The target is the FlgN protein from Clostridium.

Target sequence: MIKDLKSVLKQEINIVNNLLDLLEEQHSYLVNQEVFNLDSIISKIEVVGKALAKEETKRRTLLNDKTMSSLLLEFGEDTELEELYKGLLTLLENVKTQKDSNDLIIKQTLSYTNSMLNMLKPRKENNTYNVNGKFKK

Starting binder sequence: MDKKDLTKRFKNLLIKFFLQLALLAILLFLLADDDFDDKEVIKFFKKIESWENADDDEEEEEVVKMLEKMLEAFEKKAKK

Folding the sequences together gives this model.
Amino acid sequence: MIKDLKSVLKQEINIVNNLLDLLEEQHSYLVNQEVFNLDSIISKIEVVGKALAKEETKRRTLLNDKTMSSLLLEFGEDTELEELYKGLLTLLENVKTQKDSNDLIIKQTLSYTNSMLNMLKPRKENNTYNVNGKFKK
Amino acid sequence: MDKKDLTKRFKNLLIKFFLQLALLAILLFLLADDDFDDKEVIKFFKKIESWENADDDEEEEEVVKMLEKMLEAFEKKAKK
């Protein structure tokens, strides 16, 4: 159990690091208006998010209703397990900070894009495509 | 391709990012939260998997509302 748990934590750290890199790329592409690069980031974030969800399911199954905190008390001499978990938590805080920054710039860019669409109405158009913050496919 | 069509495609891309970041917010919270019920977490991850197959605009809108409510509920449980 502990060996498998360490393996899952190592994999989660790797996936979360990859996610952080993708979010930093997303931020750069938005700031620099590199539109063609943004399309590739969508599918990459989706793959990474699914991989992370899959690994977290494995972690929760291995824990079998125990918490990481209680397990670290039981195996307190295993410094690697503690270092992995605390490293993951620190990395998650970094990702949250980057995610919040990207969320703000996306909202600002969406507002600007809507203003541009209003300026690009050279003829009378049906406003059914006006933005209300919903997804379209 | 005219400029209006490119701008609409860019807008749709931004909306997809907004949804992805909403999903990530919940996922990141659940990874960091030691006390949340494992059964609810597993149900959430299974719902994400089925969500990617939705093509209906109403389902997408309902998913966004659900994610926002879930994040609010998780944040309330985390507050001290």
């Amino acid at each position: 159990m502990i060996k498998d748990l360490k393996s899952v934590l190592k994999q989660e750290i790797n996936i979360v690091n990859n996610l952080l890199d993708l979010l930093e790329e997303q931020h750069s592409y938005l700031v620099n208006q590199e539109v063609f690069n943004l399309d590739s980031i969508i599918s990459k974030i989706e793959v990474v998010g699914k991989a992370l969800a899959k690994e977290e399911t494995k972690r929760r199954t291995l824990l079998n209703d125990k918490t990481m905190s209680s397990l670290l008390l039981e195996f307190g001499e295993d410094t690697e397990l503690e270092e992995l978990y605390k490293g993951l938590l620190t990395l998650l805080e970094n990702v949250k900070t980057q995610k919040d920054s990207n969320d703000l710039i996306i909202k600002q860019t969406l507002s600007y894009t809507n203003s541009m669409l209003n300026m690009l109405k050279p003829r009378k158009e049906n406003n059914t495509y006006n933005v209300n913050g919903k997804f379209k496919k | 391709m005219d400029k209006k069509d490119l701008t609409k495609r860019f807008k749709n891309l931004l909306i997809k990012f907004f949804l992805q970041l909403a999903l990530l917010a919940i996922l990141l919270f659940l990874l960091a939260d030691d006390d949340f019920d494992d059964k609810e977490v597993i149900k959430f991850f299974k719902k994400i998997e089925s969500w990617e197959n939705a093509d209906d605009d109403e389902e997408e809108e309902e998913v966004v509302k659900m994610l926002e409510k879930m994040l609010e509920a998780f944040e309330k449980k985390a507050k001290k």

All structures and binding outcomes here are computed predictions, untested by experiment.

## K4N, F10Q and L31W

On this prediction, swapping K4N, F10Q and L31W into the starting binder would make binding much weaker. Originally, binder F10 rests on target V35 and T109, and binder L31 on target L52, E56 and L92, while K4 is peripheral. The variant has no reliable pose. Lost hydrophobic contact or tryptophan's bulk could be responsible.

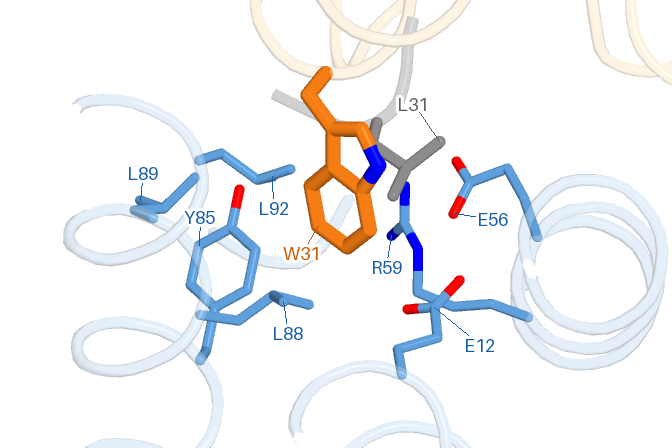
L31W near target E56, R59 and L92, with the old side chain gray, the new one orange and target residues blue. Throughout, dashed lines are the polar contacts of just the one model drawn; a bond that most other predictions lack is treated as absent in the text.

## K11A

Relative to the parent, meaning the best design so far, K11A does essentially nothing to predicted binding. Lysine and alanine both only graze target L110, T113, N114 and L117, so the long side chain seems dispensable.

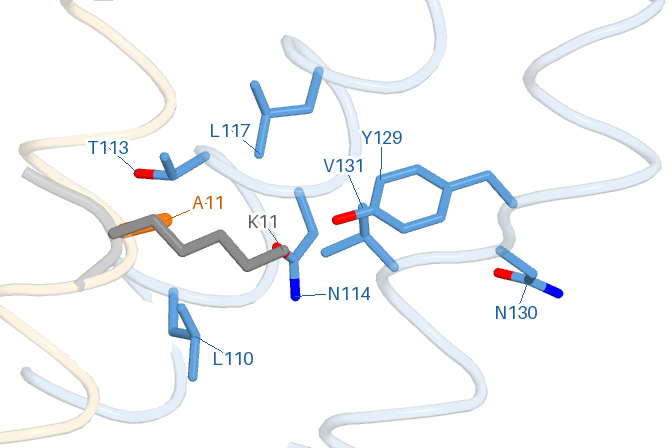
K11A beside target L110, T113, N114 and L117.

## I15V, L30R and F36L

The I15V, L30R, F36L variant is predicted to perform worse than the parent. The new arginine keeps a backbone hydrogen bond to target R60 but brings positive charge close to it, and binder D38 and V41 lose their contacts with R60. Repulsion is plausible, though the other swaps, at marginal contacts, may contribute.

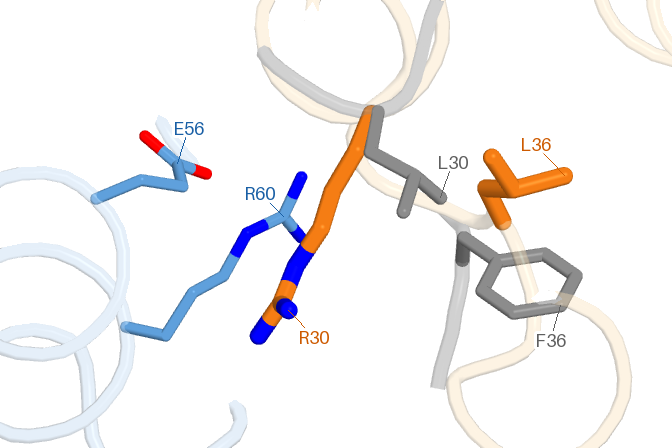
L30R and F36L with target E56 and R60.

## E60K

Predicted affinity after E60K stands level with the parent's. Neither side chain at this position in the binder's third helix steadily touches the target, which probably explains why charge reversal is tolerated.

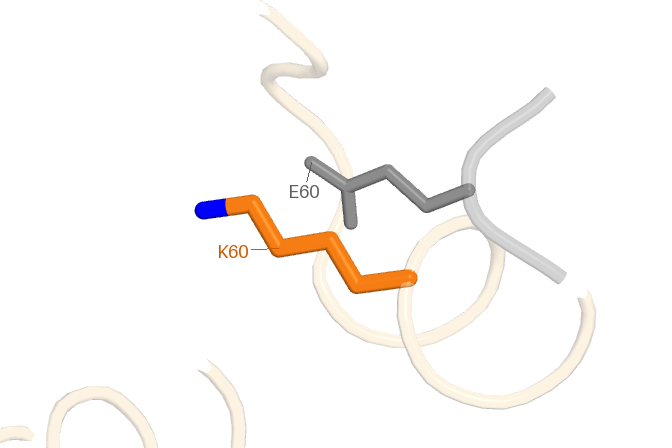
E60K, with the old binder laid onto the new pose and no target residue close enough to draw.

## L28Y

With L28Y, modelled binding deteriorates. Leucine in the binder's first helix packs against target V95, whereas tyrosine lies against L92 and K96 and hydrogen-bonds to E93. Binder L13 and D34 also lose contacts, suggesting that the larger ring disturbs the fit more than its hydrogen bond helps.

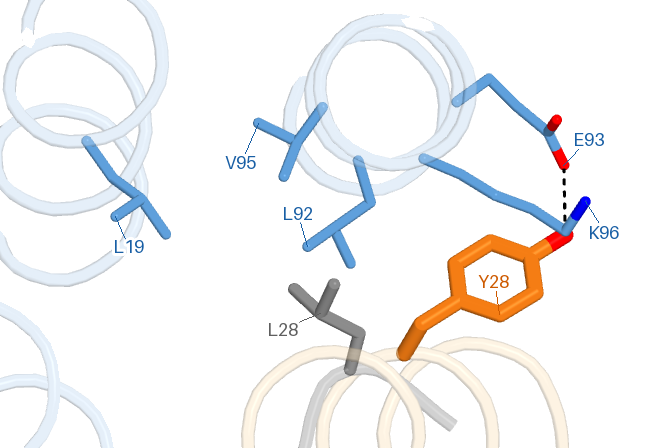
L28Y among target L92, E93, V95 and K96.

## F18Q

On this prediction, F18Q would make binding stronger. Phenylalanine leans on target K107, while glutamine lies against I106 and L110. A slimmer, flexible side chain may settle more easily here, though contacts lost elsewhere leave the explanation uncertain. This variant becomes the parent.

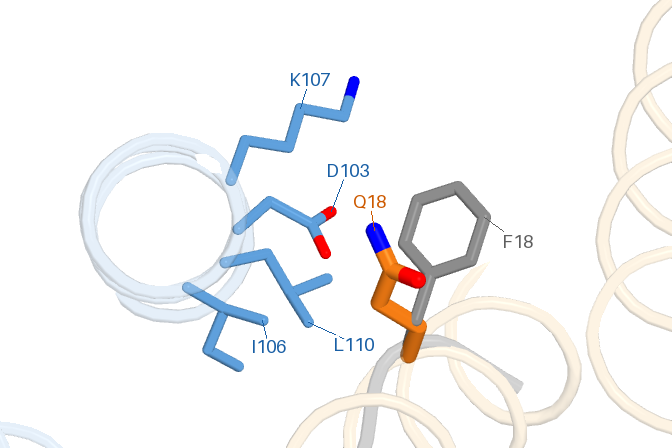
F18Q beside target I106, K107 and L110.

## K11E, L30E and E49Q

Together, K11E, L30E and E49Q sharply reduce predicted binding. Binder position 11 exchanges the parent's hydrogen bond to target N114 for contact with T113, and binder Q18 leaves target I106. The new E30 forms a salt bridge with target R60, and Q49 meets target K54, yet these gains do not rescue the variant. No single swap can be blamed.

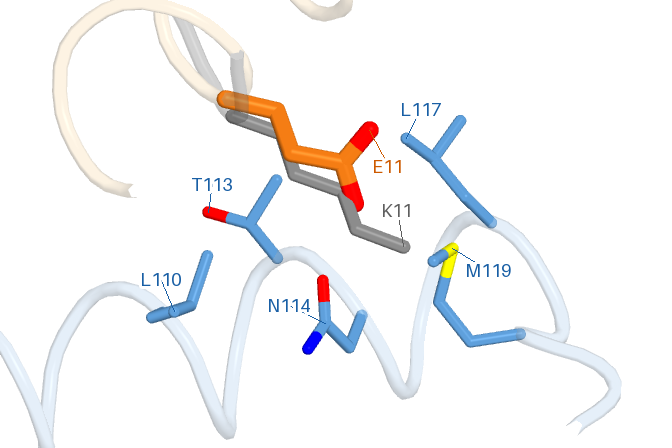
K11E near target T113, N114 and L117.

## E58G

The E58G variant is expected to perform on par with the parent. The glutamate only brushes target K134, so glycine gives up little at the interface.

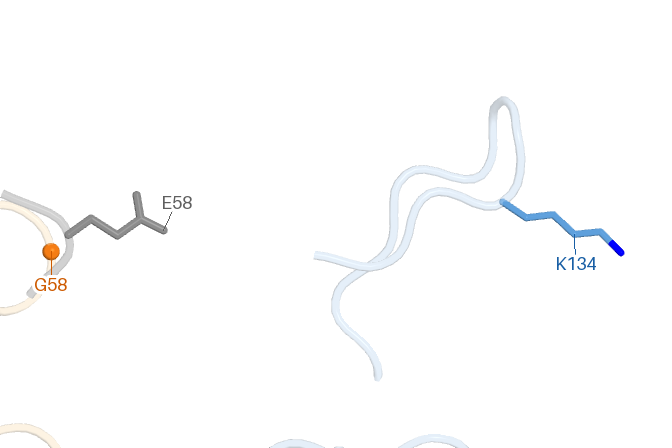
E58G with target K134.

## T7Y, F17Y and L21Q

Computed affinity after T7Y, F17Y and L21Q is about the same as the parent's. Binder Y7 extends its contact from target L117 to T113, M116 and L120. Y17 adds a hydrogen bond to the backbone of target L38, and Q21 bonds to target D103 and the K99 backbone. Binder L14, Q18 and A25 lose packing, which may offset these gains.

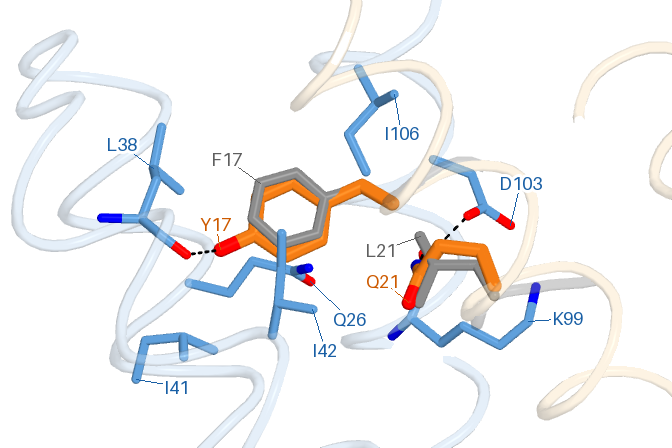
F17Y and L21Q with target Q26, L38, I42, K99 and D103.

## K4Q

With K4Q, predicted binding holds steady. Both side chains merely skim target L117 and L120, so the charge near the binder's N-terminus appears unimportant.

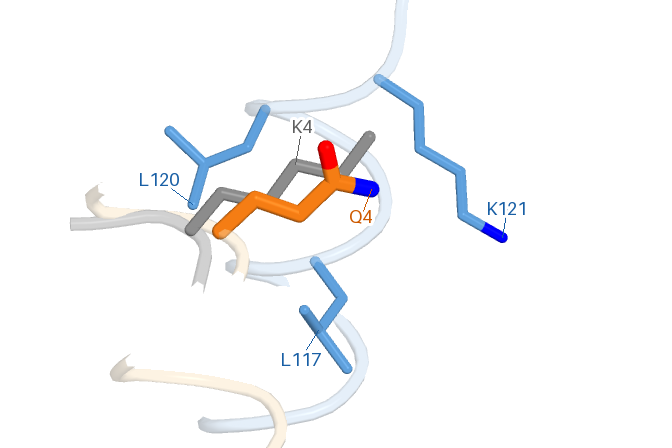
K4Q near target L117, L120 and K121.

## K11M, Q20H and D34E

On this prediction, K11M, Q20H and D34E together would leave binding no different. Methionine trades the hydrogen bond to target N114 for packing on T113, N114 and L117. Histidine bonds to target E46 instead of the I42 backbone. In the binder's loop, E34 retains bonds to target M68 and S69 and adds one to Y85. These exchanges seem to balance.

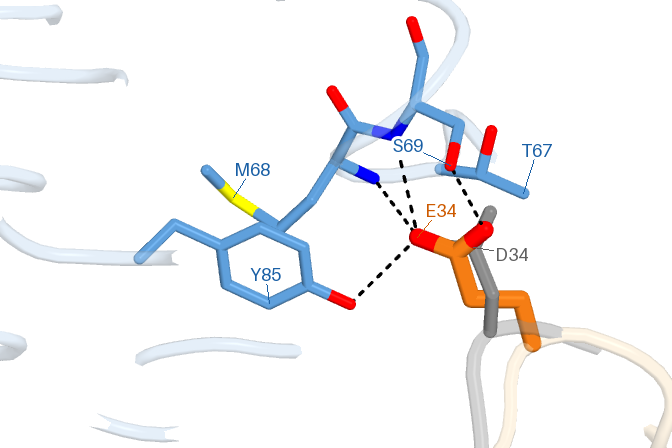
D34E with target T67, M68, S69 and Y85.

## L27K

The L27K swap improves predicted binding over the parent. Leucine packs on target G49, L52 and A53, whereas lysine hydrogen-bonds to the G49 backbone. Binder D33 and D38 also gain contacts with target R60. Lysine's long chain and polar tip may suit the exposed backbone beside a glycine. The swap is carried forward.

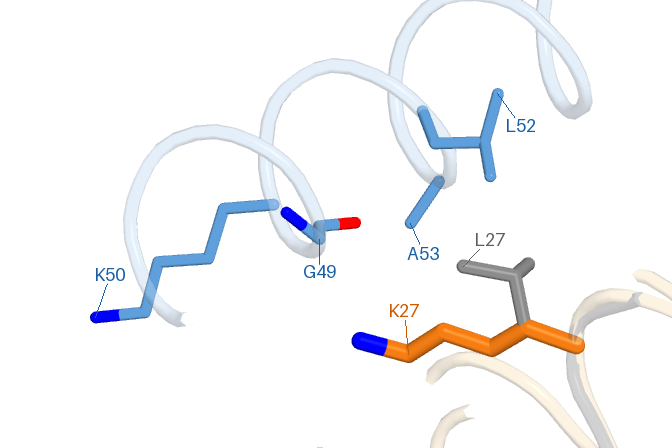
L27K beside target G49, L52 and A53.

## L24Y

The L24Y variant is predicted to perform far worse than the parent. Binder L24 nestles against target L19 and L23, and with tyrosine no dependable pose emerges. This hydrophobic site probably cannot accommodate a larger ring with a polar tip.

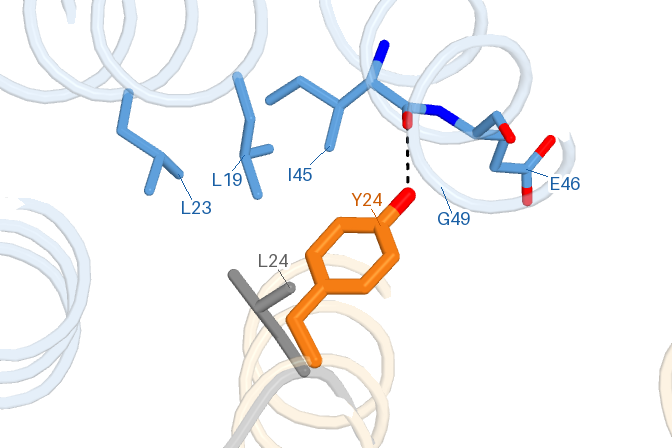
L24Y among target L19, L23 and I45.

## K8V

Expected affinity after K8V matches the parent's. Both side chains rest on target L117, suggesting that valine supplies the same nonpolar contact as lysine's hydrocarbon stem.

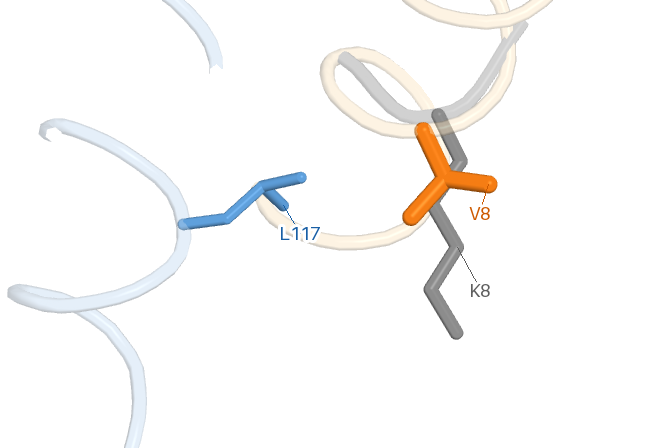
K8V against target L117.

## D38E

With D38E, modelled binding deteriorates severely. The aspartate, in the binder's second helix, forms a salt bridge with target R60 and a hydrogen bond to the D65 backbone, close to D65's own negative charge. Glutamate yields no trustworthy pose. Since the charge is unchanged, its extra length may be the difficulty.

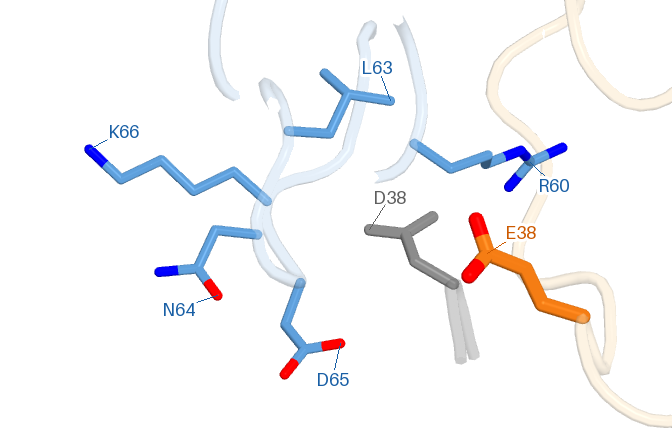
D38E near target R60 and D65, with the variant laid onto the earlier design's pose.

## F17M, D34E and D38A

On this prediction, F17M, D34E and D38A together would make binding stronger. Methionine keeps phenylalanine's contacts with target L38 and I42, leaves Q26, I41 and I106, and reaches target L30. Binder E34 preserves the bonds to target M68 and S69. Alanine still touches target R60, giving up the salt bridge and D65 bond but also the like-charge pairing with D65. A small side chain may suit that spot, although no swap can be credited alone. All three enter the parent.

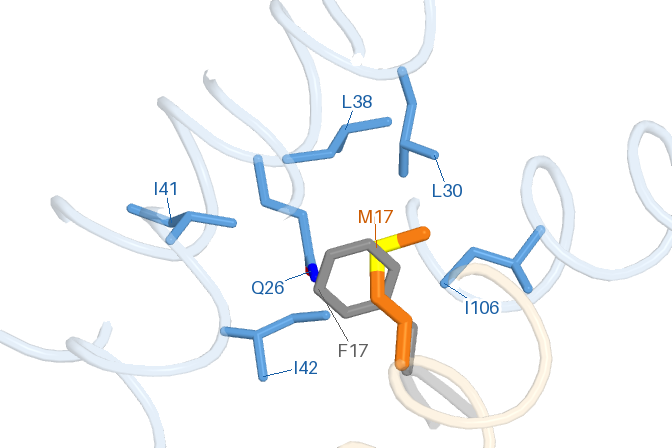
F17M among target L30, L38 and I42.

## V41T

Predicted binding falls with V41T. Valine and threonine both pack against target R60, so the contacts do not explain the loss. Threonine's hydroxyl may be less suited than a methyl group to arginine's hydrocarbon stem. The parent is retained.

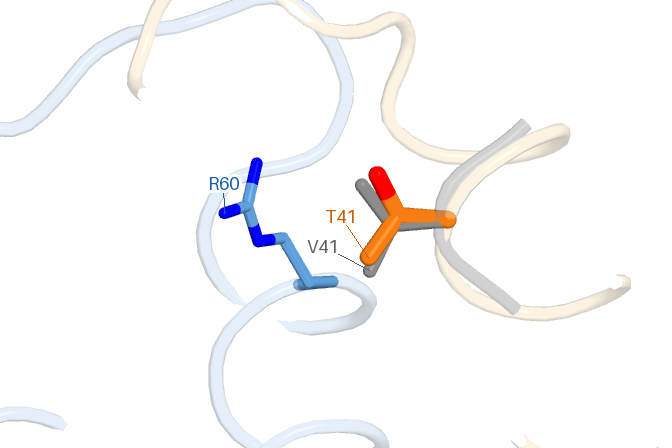
V41T against target R60.

## What the predictions favor

The best design carries F17M, F18Q, L27K, D34E and D38A, and its predicted binding is far better than that of the starting binder.

Final binder sequence: MDKKDLTKRFKNLLIKMQLQLALLAIKLFLLADEDFDAKEVIKFFKKIESWENADDDEEEEEVVKMLEKMLEAFEKKAKK

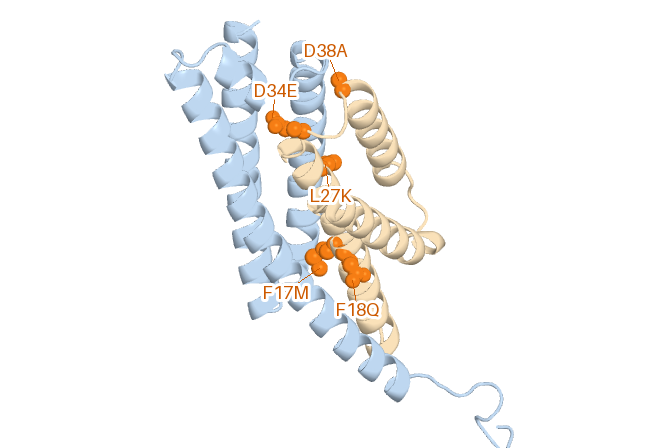
The final complex, with the target pale blue, the binder pale orange and side chains changed from the start shown as orange spheres.

The predictions favor a largely hydrophobic face along the binder's first helix. Binder F10 and L14 cover target V35, I106, T109 and L110, while L13 and M17 meet target I42. Binder L24, L28 and L31 lie against target L19, L23, V95, L52 and L92. Leucine is preferred to tyrosine at binder positions 24 and 28, and tryptophan at 31 remains suspect. Flexible polar residues do better at two binder positions: glutamine at 18 and lysine at 27, the latter bonding to the target's G49 backbone.

Around target R60, the predictions favor backbone hydrogen bonds from binder L30 and D33, with small nonpolar side chains at 38 and 41. Glutamate at 38 and threonine at 41 are best avoided, and both variants with a charge at 30 fare worse, though each includes other swaps. Either acidic residue at binder position 34 can bond to target M68 and S69. Binder positions 4, 8, 58 and 60 tolerate the swaps tried, and added hydrogen bonds or salt bridges do not by themselves ensure better predicted binding.